Interviewer: The target is the DNA sulfur modification protein DndE from Halanaerobiales, possibly one domain of it: MASRLKTTEKTMEILKDLEQKSNLRPNILARIAINLAIQNSISPDNNDINYDNKGLEFHRQTLFGDYEQLIKSMISQKLNKHLTEEEFFPEITKFYLEEGVKLLESEYNYANNFERFFKNLINK
The starting antibody Fv, numbered sequentially along each chain: VH: EVQLVESGGGLVQPGGSLRLSCAASGYSISLFTMHWVRQAPGKGLEWVARVTAFEGGTSYNQKFKGRFTLSVDNSKNTAYLQMNSLRAEDTAVYYCARLALMWWGQGTLVTVSS VL: DIQMTQSPSSLSASVGDRVTITCRSSQSSSGRNGKDNLHWYQQKPGKAPKLLIYTASYLRSGVPSRFSGSGSGTDFTLTISSLQPEDFATYFCSQYVGGVDTFGQGTKVEIK

Folding the sequences together gives this model.
Amino acid sequence: MASRLKTTEKTMEILKDLEQKSNLRPNILARIAINLAIQNSISPDNNDINYDNKGLEFHRQTLFGDYEQLIKSMISQKLNKHLTEEEFFPEITKFYLEEGVKLLESEYNYANNFERFFKNLINK
Amino acid sequence: EVQLVESGGGLVQPGGSLRLSCAASGYSISLFTMHWVRQAPGKGLEWVARVTAFEGGTSYNQKFKGRFTLSVDNSKNTAYLQMNSLRAEDTAVYYCARLALMWWGQGTLVTVSS
Amino acid sequence: DIQMTQSPSSLSASVGDRVTITCRSSQSSSGRNGKDNLHWYQQKPGKAPKLLIYTASYLRSGVPSRFSGSGSGTDFTLTISSLQPEDFATYFCSQYVGGVDTFGQGTKVEIK
Repeated sequence: MASRLKTTEKTMEILKDLEQKSNLRPNILARIAINLAIQNSISPDNNDINYDNKGLEFHRQTLFGDYEQLIKSMISQKLNKHLTEEEFFPEITKFYLEEGVKLLESEYNYANNFERFFKNLINK
Repeated sequence: EVQLVESGGGLVQPGGSLRLSCAASGYSISLFTMHWVRQAPGKGLEWVARVTAFEGGTSYNQKFKGRFTLSVDNSKNTAYLQMNSLRAEDTAVYYCARLALMWWGQGTLVTVSS
Repeated sequence: DIQMTQSPSSLSASVGDRVTITCRSSQSSSGRNGKDNLHWYQQKPGKAPKLLIYTASYLRSGVPSRFSGSGSGTDFTLTISSLQPEDFATYFCSQYVGGVDTFGQGTKVEIK
């Protein structure tokens, strides 16, 4: 059973940049990113993207905190299927993390007020 | 499935007004930046307006000189584009799109003609 | 005013060919995080545009990997590594800079 996940190198760069600008730790930003990807109904089916493992490493418990079962349930509902532990982590989790970090960066570029943007994302 | 559906297009006289709607489903419209983009027949794409995530404000292409107003009704999960003082050059298909222009509706045609 | 210029305006190519389309901006597209805010779209007749590439090089999930984006600053390229019959379309770039979204004039790709 996997207990760790490595991001792509590019996701590490984005997370470190956003950490400096938001003063939020990378594990918090990663949770926000996963939630954004789930809310967009992005599916891992037919994903042609091949992710490297050259980035940040997250321990499973540090990444999810108390929200692991909620996130798993949200993904299962969006995909309309039951997820085994092996399906859920690290592969499906990494898909949502990697896609979500790119979405988070894109929305950050449009934000008019950084403090309001991140505060609202945390509270959602 | 995320969907955006535009409506409210049609034929209108120069100087007239029209309100377009963009109904969102599959997500809350407040979560992501939403855009209006138009395309005149046989022409390229032109950004019209946007509202940023979490009702973070509206921005407009200055070309329209305050003639167009974007608003959002969260209770109906719908954005609106109010278009006033319409001109023939405003004839176009109007699209709504969200999240770095990643999801687009099918568009609604506005024809401004005598 | 920001201007986006695509080259070529149109092209014809055979199935299997490598196709490149360039987009040049009058102003650097760097965003708040230093990343380029440049995006590529495909549009087929009678349909809405479809995002292929965002932030210069991020492939949208579900888009075939034969599509790729590259470049930085003011010069950007969309590449189709092996053209397929379904890739007949018009391609647009867009940029977000200074609070404004600007689109290129488009490139029509015709398949022989």
How does it sit?

Designer: All structures and outcomes here are computed, with no experimental confirmation. I mark binder residues VH or VL; unmarked ones are the target's. The Fv lies across a mostly helical face, with VH against L36, N40, E107 and F117, VL along K10, K102, E105 and N109, and both chains around Y110. Each variant builds on the template, our best design so far.

Interviewer: VH T33 hydrogen-bonds to E107 and rests against Y110, while VL G34 has no steady contact. Do VH T33K and VL G34A give the target a stronger partner?

Designer: No, a far weaker one is predicted, with no reliable pose. Lysine could complement E107 but may be too long here, or the loop may need its glycine.

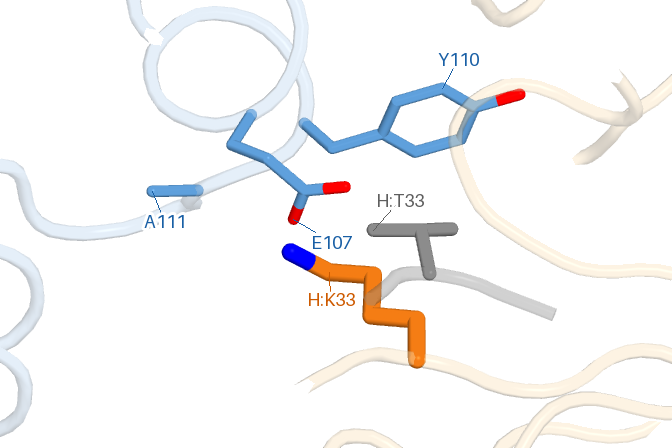
VH T33K beside E107, Y110 and A111, with the old side chain gray, the new one orange and target residues blue. These views use one predicted model apiece and draw its polar contacts as dashes; a bond that most other predictions lack is treated as absent in the text.

Interviewer: VH Y27 grazes Q39, and VL S57 grazes K10. With VH Y27V and VL S57G, does the binder become less sticky?

Designer: No, it is predicted to be about equally sticky, so the template stays. The valine brushes Q39 and N40, and the glycine has no steady contact. Both positions seem peripheral.

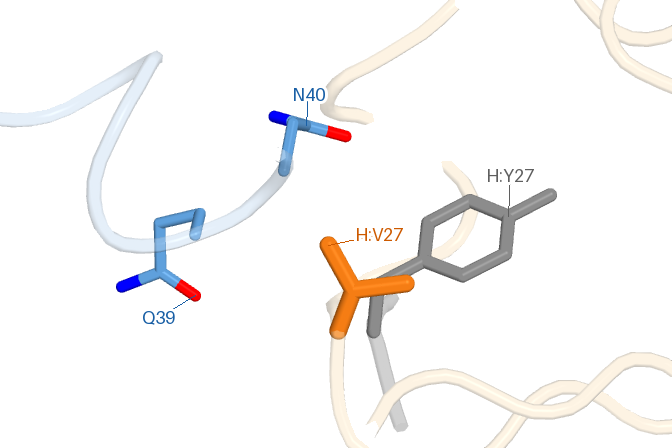
VH Y27V near Q39 and N40.

Interviewer: Besides VH T33 on E107 and Y110, there is VH F54 against F117, N120, L121 and K124. What happens to binding with VH T33D and VH F54Y?

Designer: Predicted binding increases, and this becomes the template. The pose shifts: the tyrosine lies against R116 and N120, VH F32 reaches L121, and the aspartate has no steady contact. The new seating may outweigh the lost bonds, but neither swap can claim the credit alone.

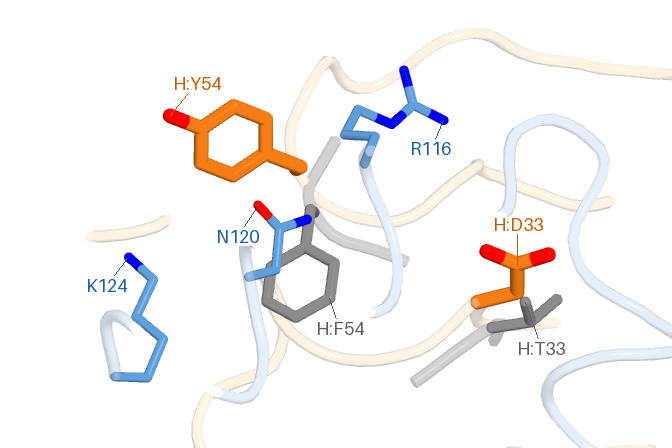
VH F54Y and T33D with R116, N120 and K124, the old binder overlaid on the new pose.

Interviewer: Framework residue VL Y54 covers K102, L103 and S106, and VL L59 skims E99 and K102. Is weaker binding expected from VL Y54L with VL L59I?

Designer: Yes, much weaker binding is predicted, and no dependable pose emerges. Leucine may not replace the ring's broad surface against this helix, though the isoleucine could contribute.

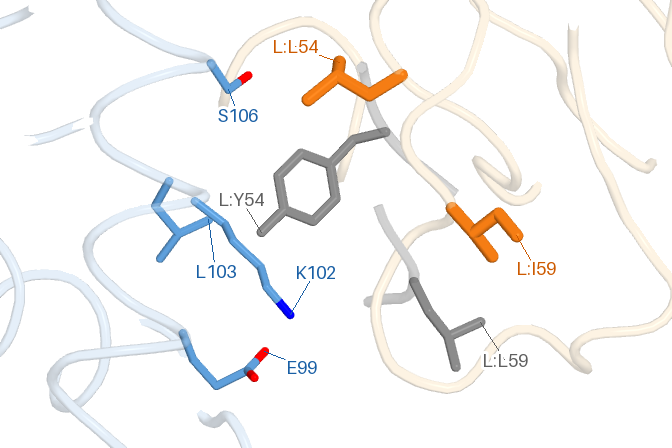
VL Y54L and L59I by E99, K102, L103 and S106.

Interviewer: VH L101 has no steady contact, while VL Y58 lies against K10 and K102 and hydrogen-bonds to E105. How should VH L101F with VL Y58K rank?

Designer: Far below the template in predicted binding, with the pose uncertain. A lysine between two target lysines may be repelled, and the phenylalanine might disturb CDR-H3.

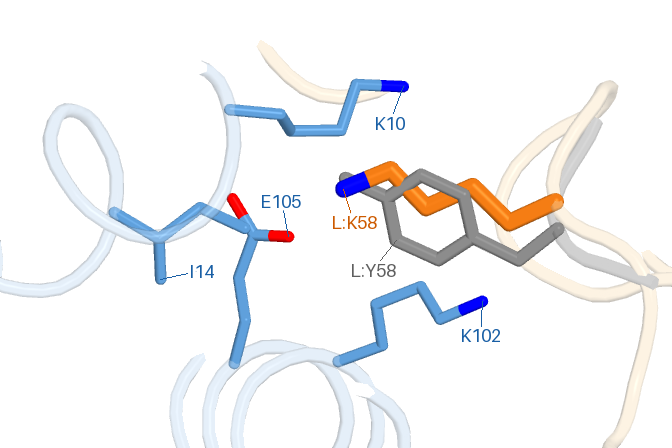
VL Y58K overlaid on the earlier pose, with K10, K102 and E105.

Interviewer: VH L99 touches N40 and E107, and VL G99 has no steady contact. Do VH L99F and VL G99N make a stronger partner?

Designer: Yes, a stronger one is predicted, and both enter the template. The phenylalanine meets L36, L103 and E107, while the asparagine only brushes N112. The larger ring probably fills a hydrophobic patch, although neither swap is seen alone.

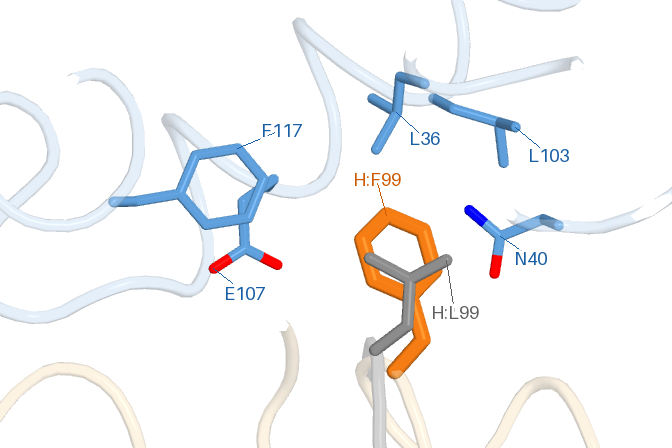
VH L99F among L36, N40, L103 and E107.

Interviewer: VL T55 grazes S106, and VL D101 touches and hydrogen-bonds to Y110. Is the binder less sticky with VL T55V and VL D101S?

Designer: Yes, far less sticky in the prediction. The valine settles against S106, but the serine hardly reaches Y110, and VH R50 loses that residue too. Aspartate's longer reach to the tyrosine hydroxyl probably matters.

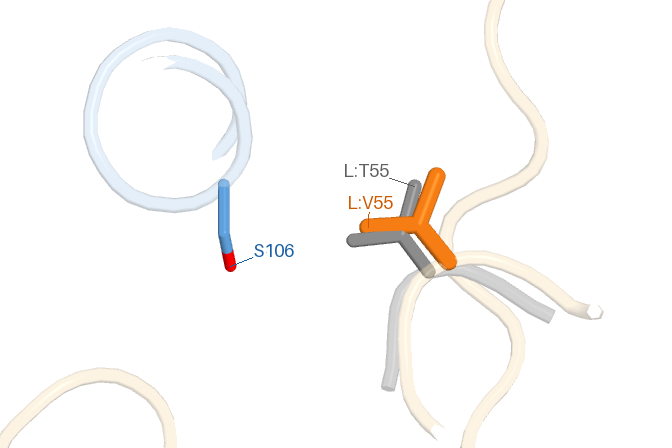
VL T55V next to S106.

Interviewer: VL D36 skims N109, and VL Y58 spans K10, K102 and E105. What do VL D36N and VL Y58L do to binding?

Designer: Predicted binding decreases sharply. The asparagine still skims N109. The leucine keeps both lysines but loses E105, suggesting that hydrophobic contact alone is insufficient there.

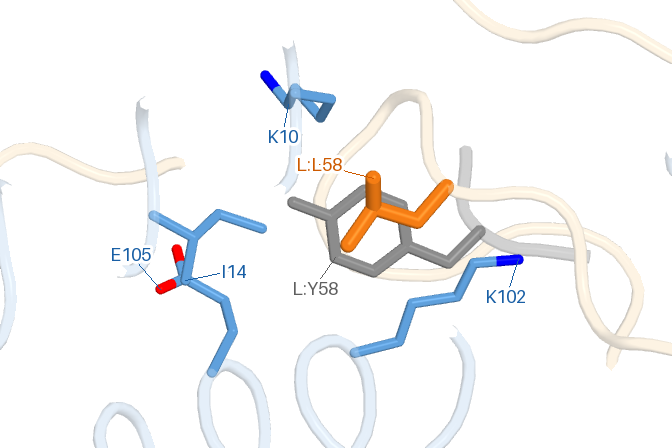
VL Y58L with K10, K102 and E105.

Interviewer: VH H35 now hydrogen-bonds to Y110, and VH Y54 bonds to E107 while touching R116, F117 and N120. Is weaker binding expected from VH H35Y with VH Y54F?

Designer: No, comparable binding is predicted, and the template stays. The new tyrosine only grazes Y110, but VL N37 and VL H39 move against it, perhaps compensating. The phenylalanine keeps F117 and N120, so the hydroxyl looks dispensable.

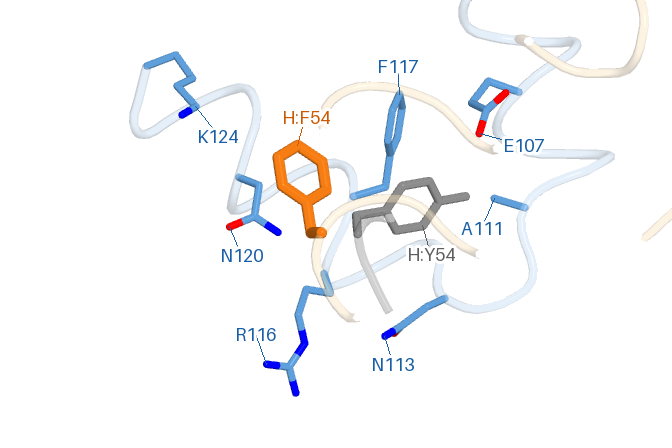
VH Y54F near E107, R116, F117 and N120.

Interviewer: VL N37 hydrogen-bonds to the backbone of N109, and VL Y58 has its lysine contacts and E105 bond. Where does VL N37L with VL Y58E rank?

Designer: Far below the template in modelled binding. The glutamate forms a salt bridge with K10 but gives up K102 and E105, and the leucine touches N109 without bonding. One charge pair apparently cannot repay those losses.

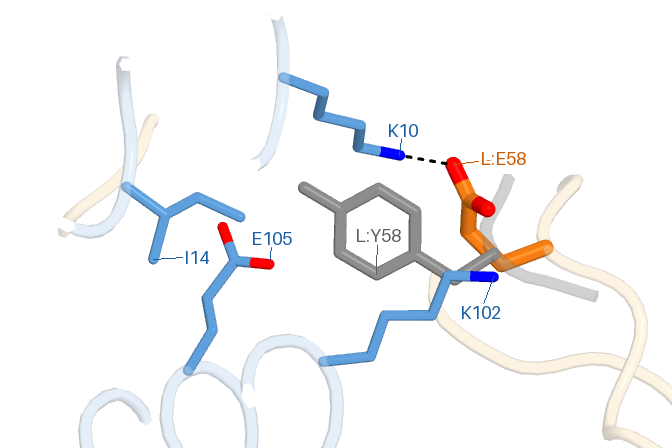
VL Y58E with K10, K102 and E105.

Interviewer: VL K35 touches E105, bonds through its backbone to N109 and sits near the like-charged K10. VL S61 bonds to the backbone of S43 and touches F95 and E99. Do VL K35F and VL S61E yield a stronger partner?

Designer: No, a much weaker one is expected. The phenylalanine keeps only E105, and the glutamate lies against I42 and F95. Both hydrogen bonds vanish, and the added negative charge may suit the neighborhood of E99 poorly.

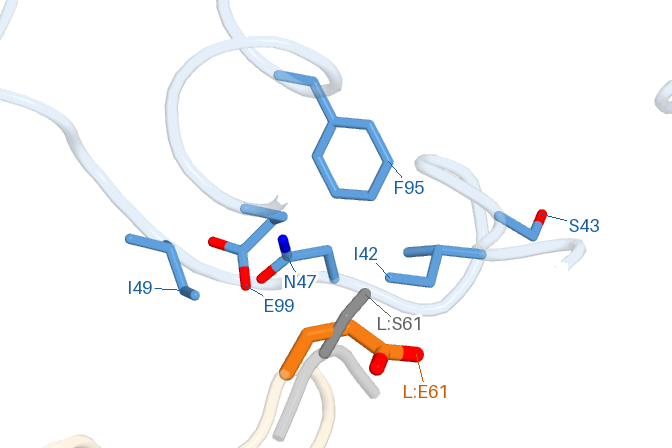
VL S61E near I42, S43, F95 and E99.

Interviewer: VH Y54 spans E107, R116, F117 and N120, and VL Y54 covers K102, L103 and S106. Do VH Y54S and VL Y54N make the binder less sticky?

Designer: Yes, far less, as modelled. The serine makes just a backbone bond to R116, and the asparagine scarcely reaches K102. Removing both rings probably leaves too much surface uncovered.

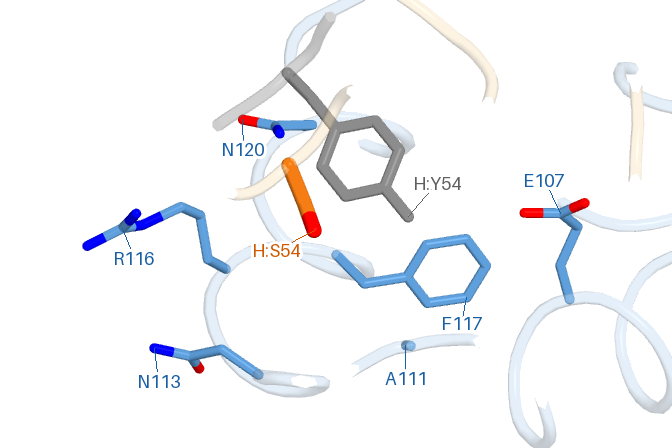
VH Y54S near E107, R116, F117 and N120.

Interviewer: VL G34 grazes N109, and VL Y54 lies on that same K102 helix. What happens with VL G34S and VL Y54N?

Designer: Computed binding decreases steeply. The asparagine bonds to S106 but loses the ring's packing, and the serine brushes K21. Every variant lacking this tyrosine fares badly, which implicates it, though the same is true of the glycine.

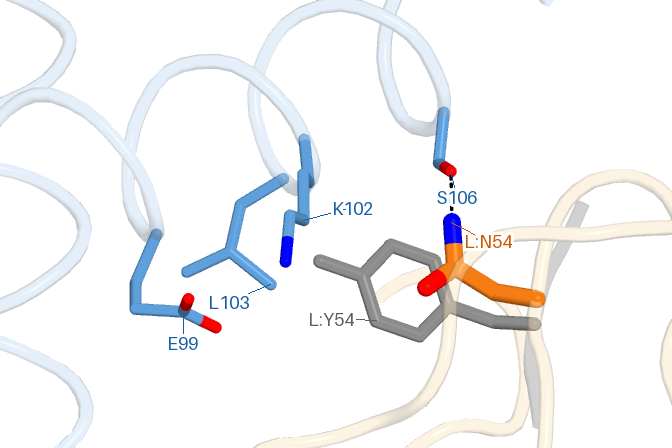
VL Y54N by K102, L103 and S106.

Interviewer: VL R32 hydrogen-bonds to Y108, N109 and A111, and VL Y96 rests on Y110. Is weaker binding expected from VL R32S with VL Y96L?

Designer: Yes, weaker binding is predicted. The serine holds only Y108, while the leucine still meets Y110. Arginine's reach to the backbone at the helix end is a plausible loss.

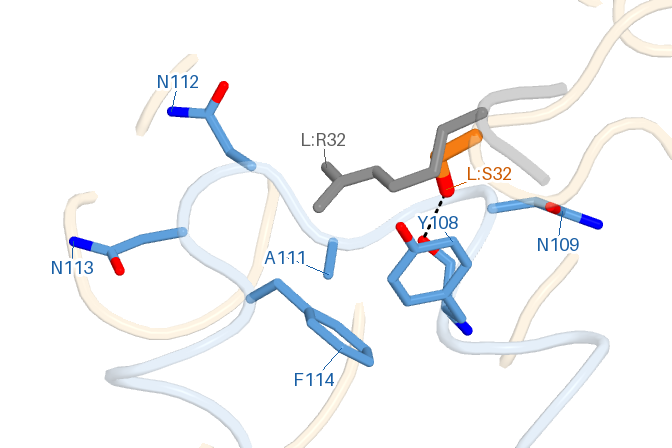
VL R32S near Y108, N109 and A111.

Interviewer: VH D33 now sits near the like-charged E107, and VL K35 touches E105 and N109, close to K10. How should VH D33S with VL K35R rank?

Designer: Above the template in predicted binding, so both carry forward. The serine bonds to E107 through side chain and backbone and touches Y110. The arginine, still near K10, forms a salt bridge with E105. Relieved repulsion and the new charge pair may both help.

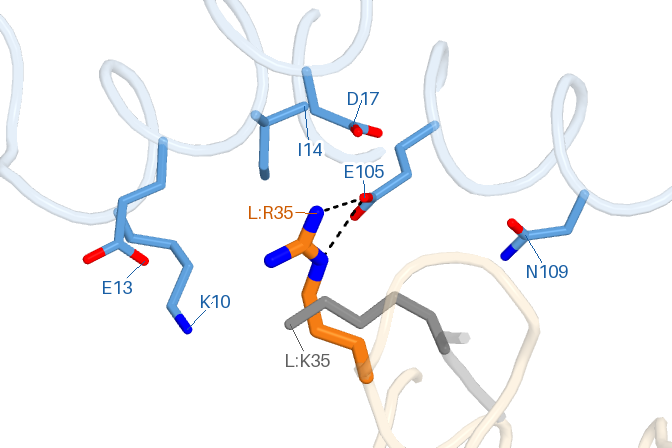
VL K35R with K10, E105 and N109.

Interviewer: Which design is best overall?

Designer: That one, with a confident modelled interface and predicted binding far above the start. It carries VH T33S, VH F54Y, VH L99F, VL K35R and VL G99N: VH: EVQLVESGGGLVQPGGSLRLSCAASGYSISLFSMHWVRQAPGKGLEWVARVTAYEGGTSYNQKFKGRFTLSVDNSKNTAYLQMNSLRAEDTAVYYCARFALMWWGQGTLVTVSS VL: DIQMTQSPSSLSASVGDRVTITCRSSQSSSGRNGRDNLHWYQQKPGKAPKLLIYTASYLRSGVPSRFSGSGSGTDFTLTISSLQPEDFATYFCSQYVGNVDTFGQGTKVEIK

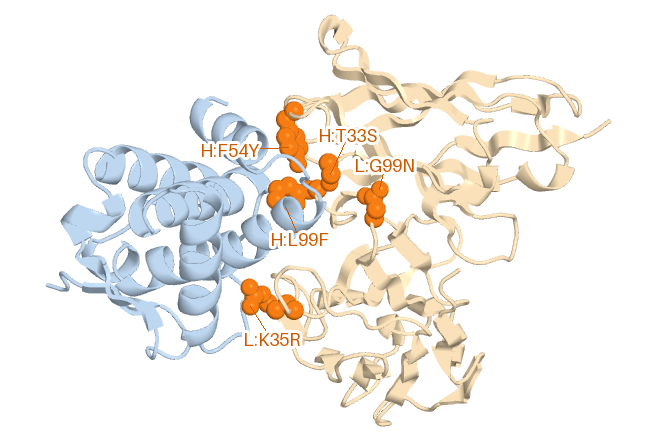
The final complex, target pale blue and binder pale orange, with side chains changed from the start as orange spheres.

Interviewer: What does this target want from a binder?

Designer: Since the swaps come in pairs, single positions are inferences. The predictions favor aromatic rings at VH 99 against L36 and L103, at VH 54 against F117 and N120, and at VL 54 and VL 58 flanking K102. They favor a small hydroxyl side chain at VH 33 for E107, arginine at VL 35 for E105, and keeping VL R32, VL N37, VL S61 and VL D101 for hydrogen bonds. They disfavor trading those rings for aliphatic, small or charged residues, placing lysine at VH 33, and giving up the polar contacts around N109 and Y110.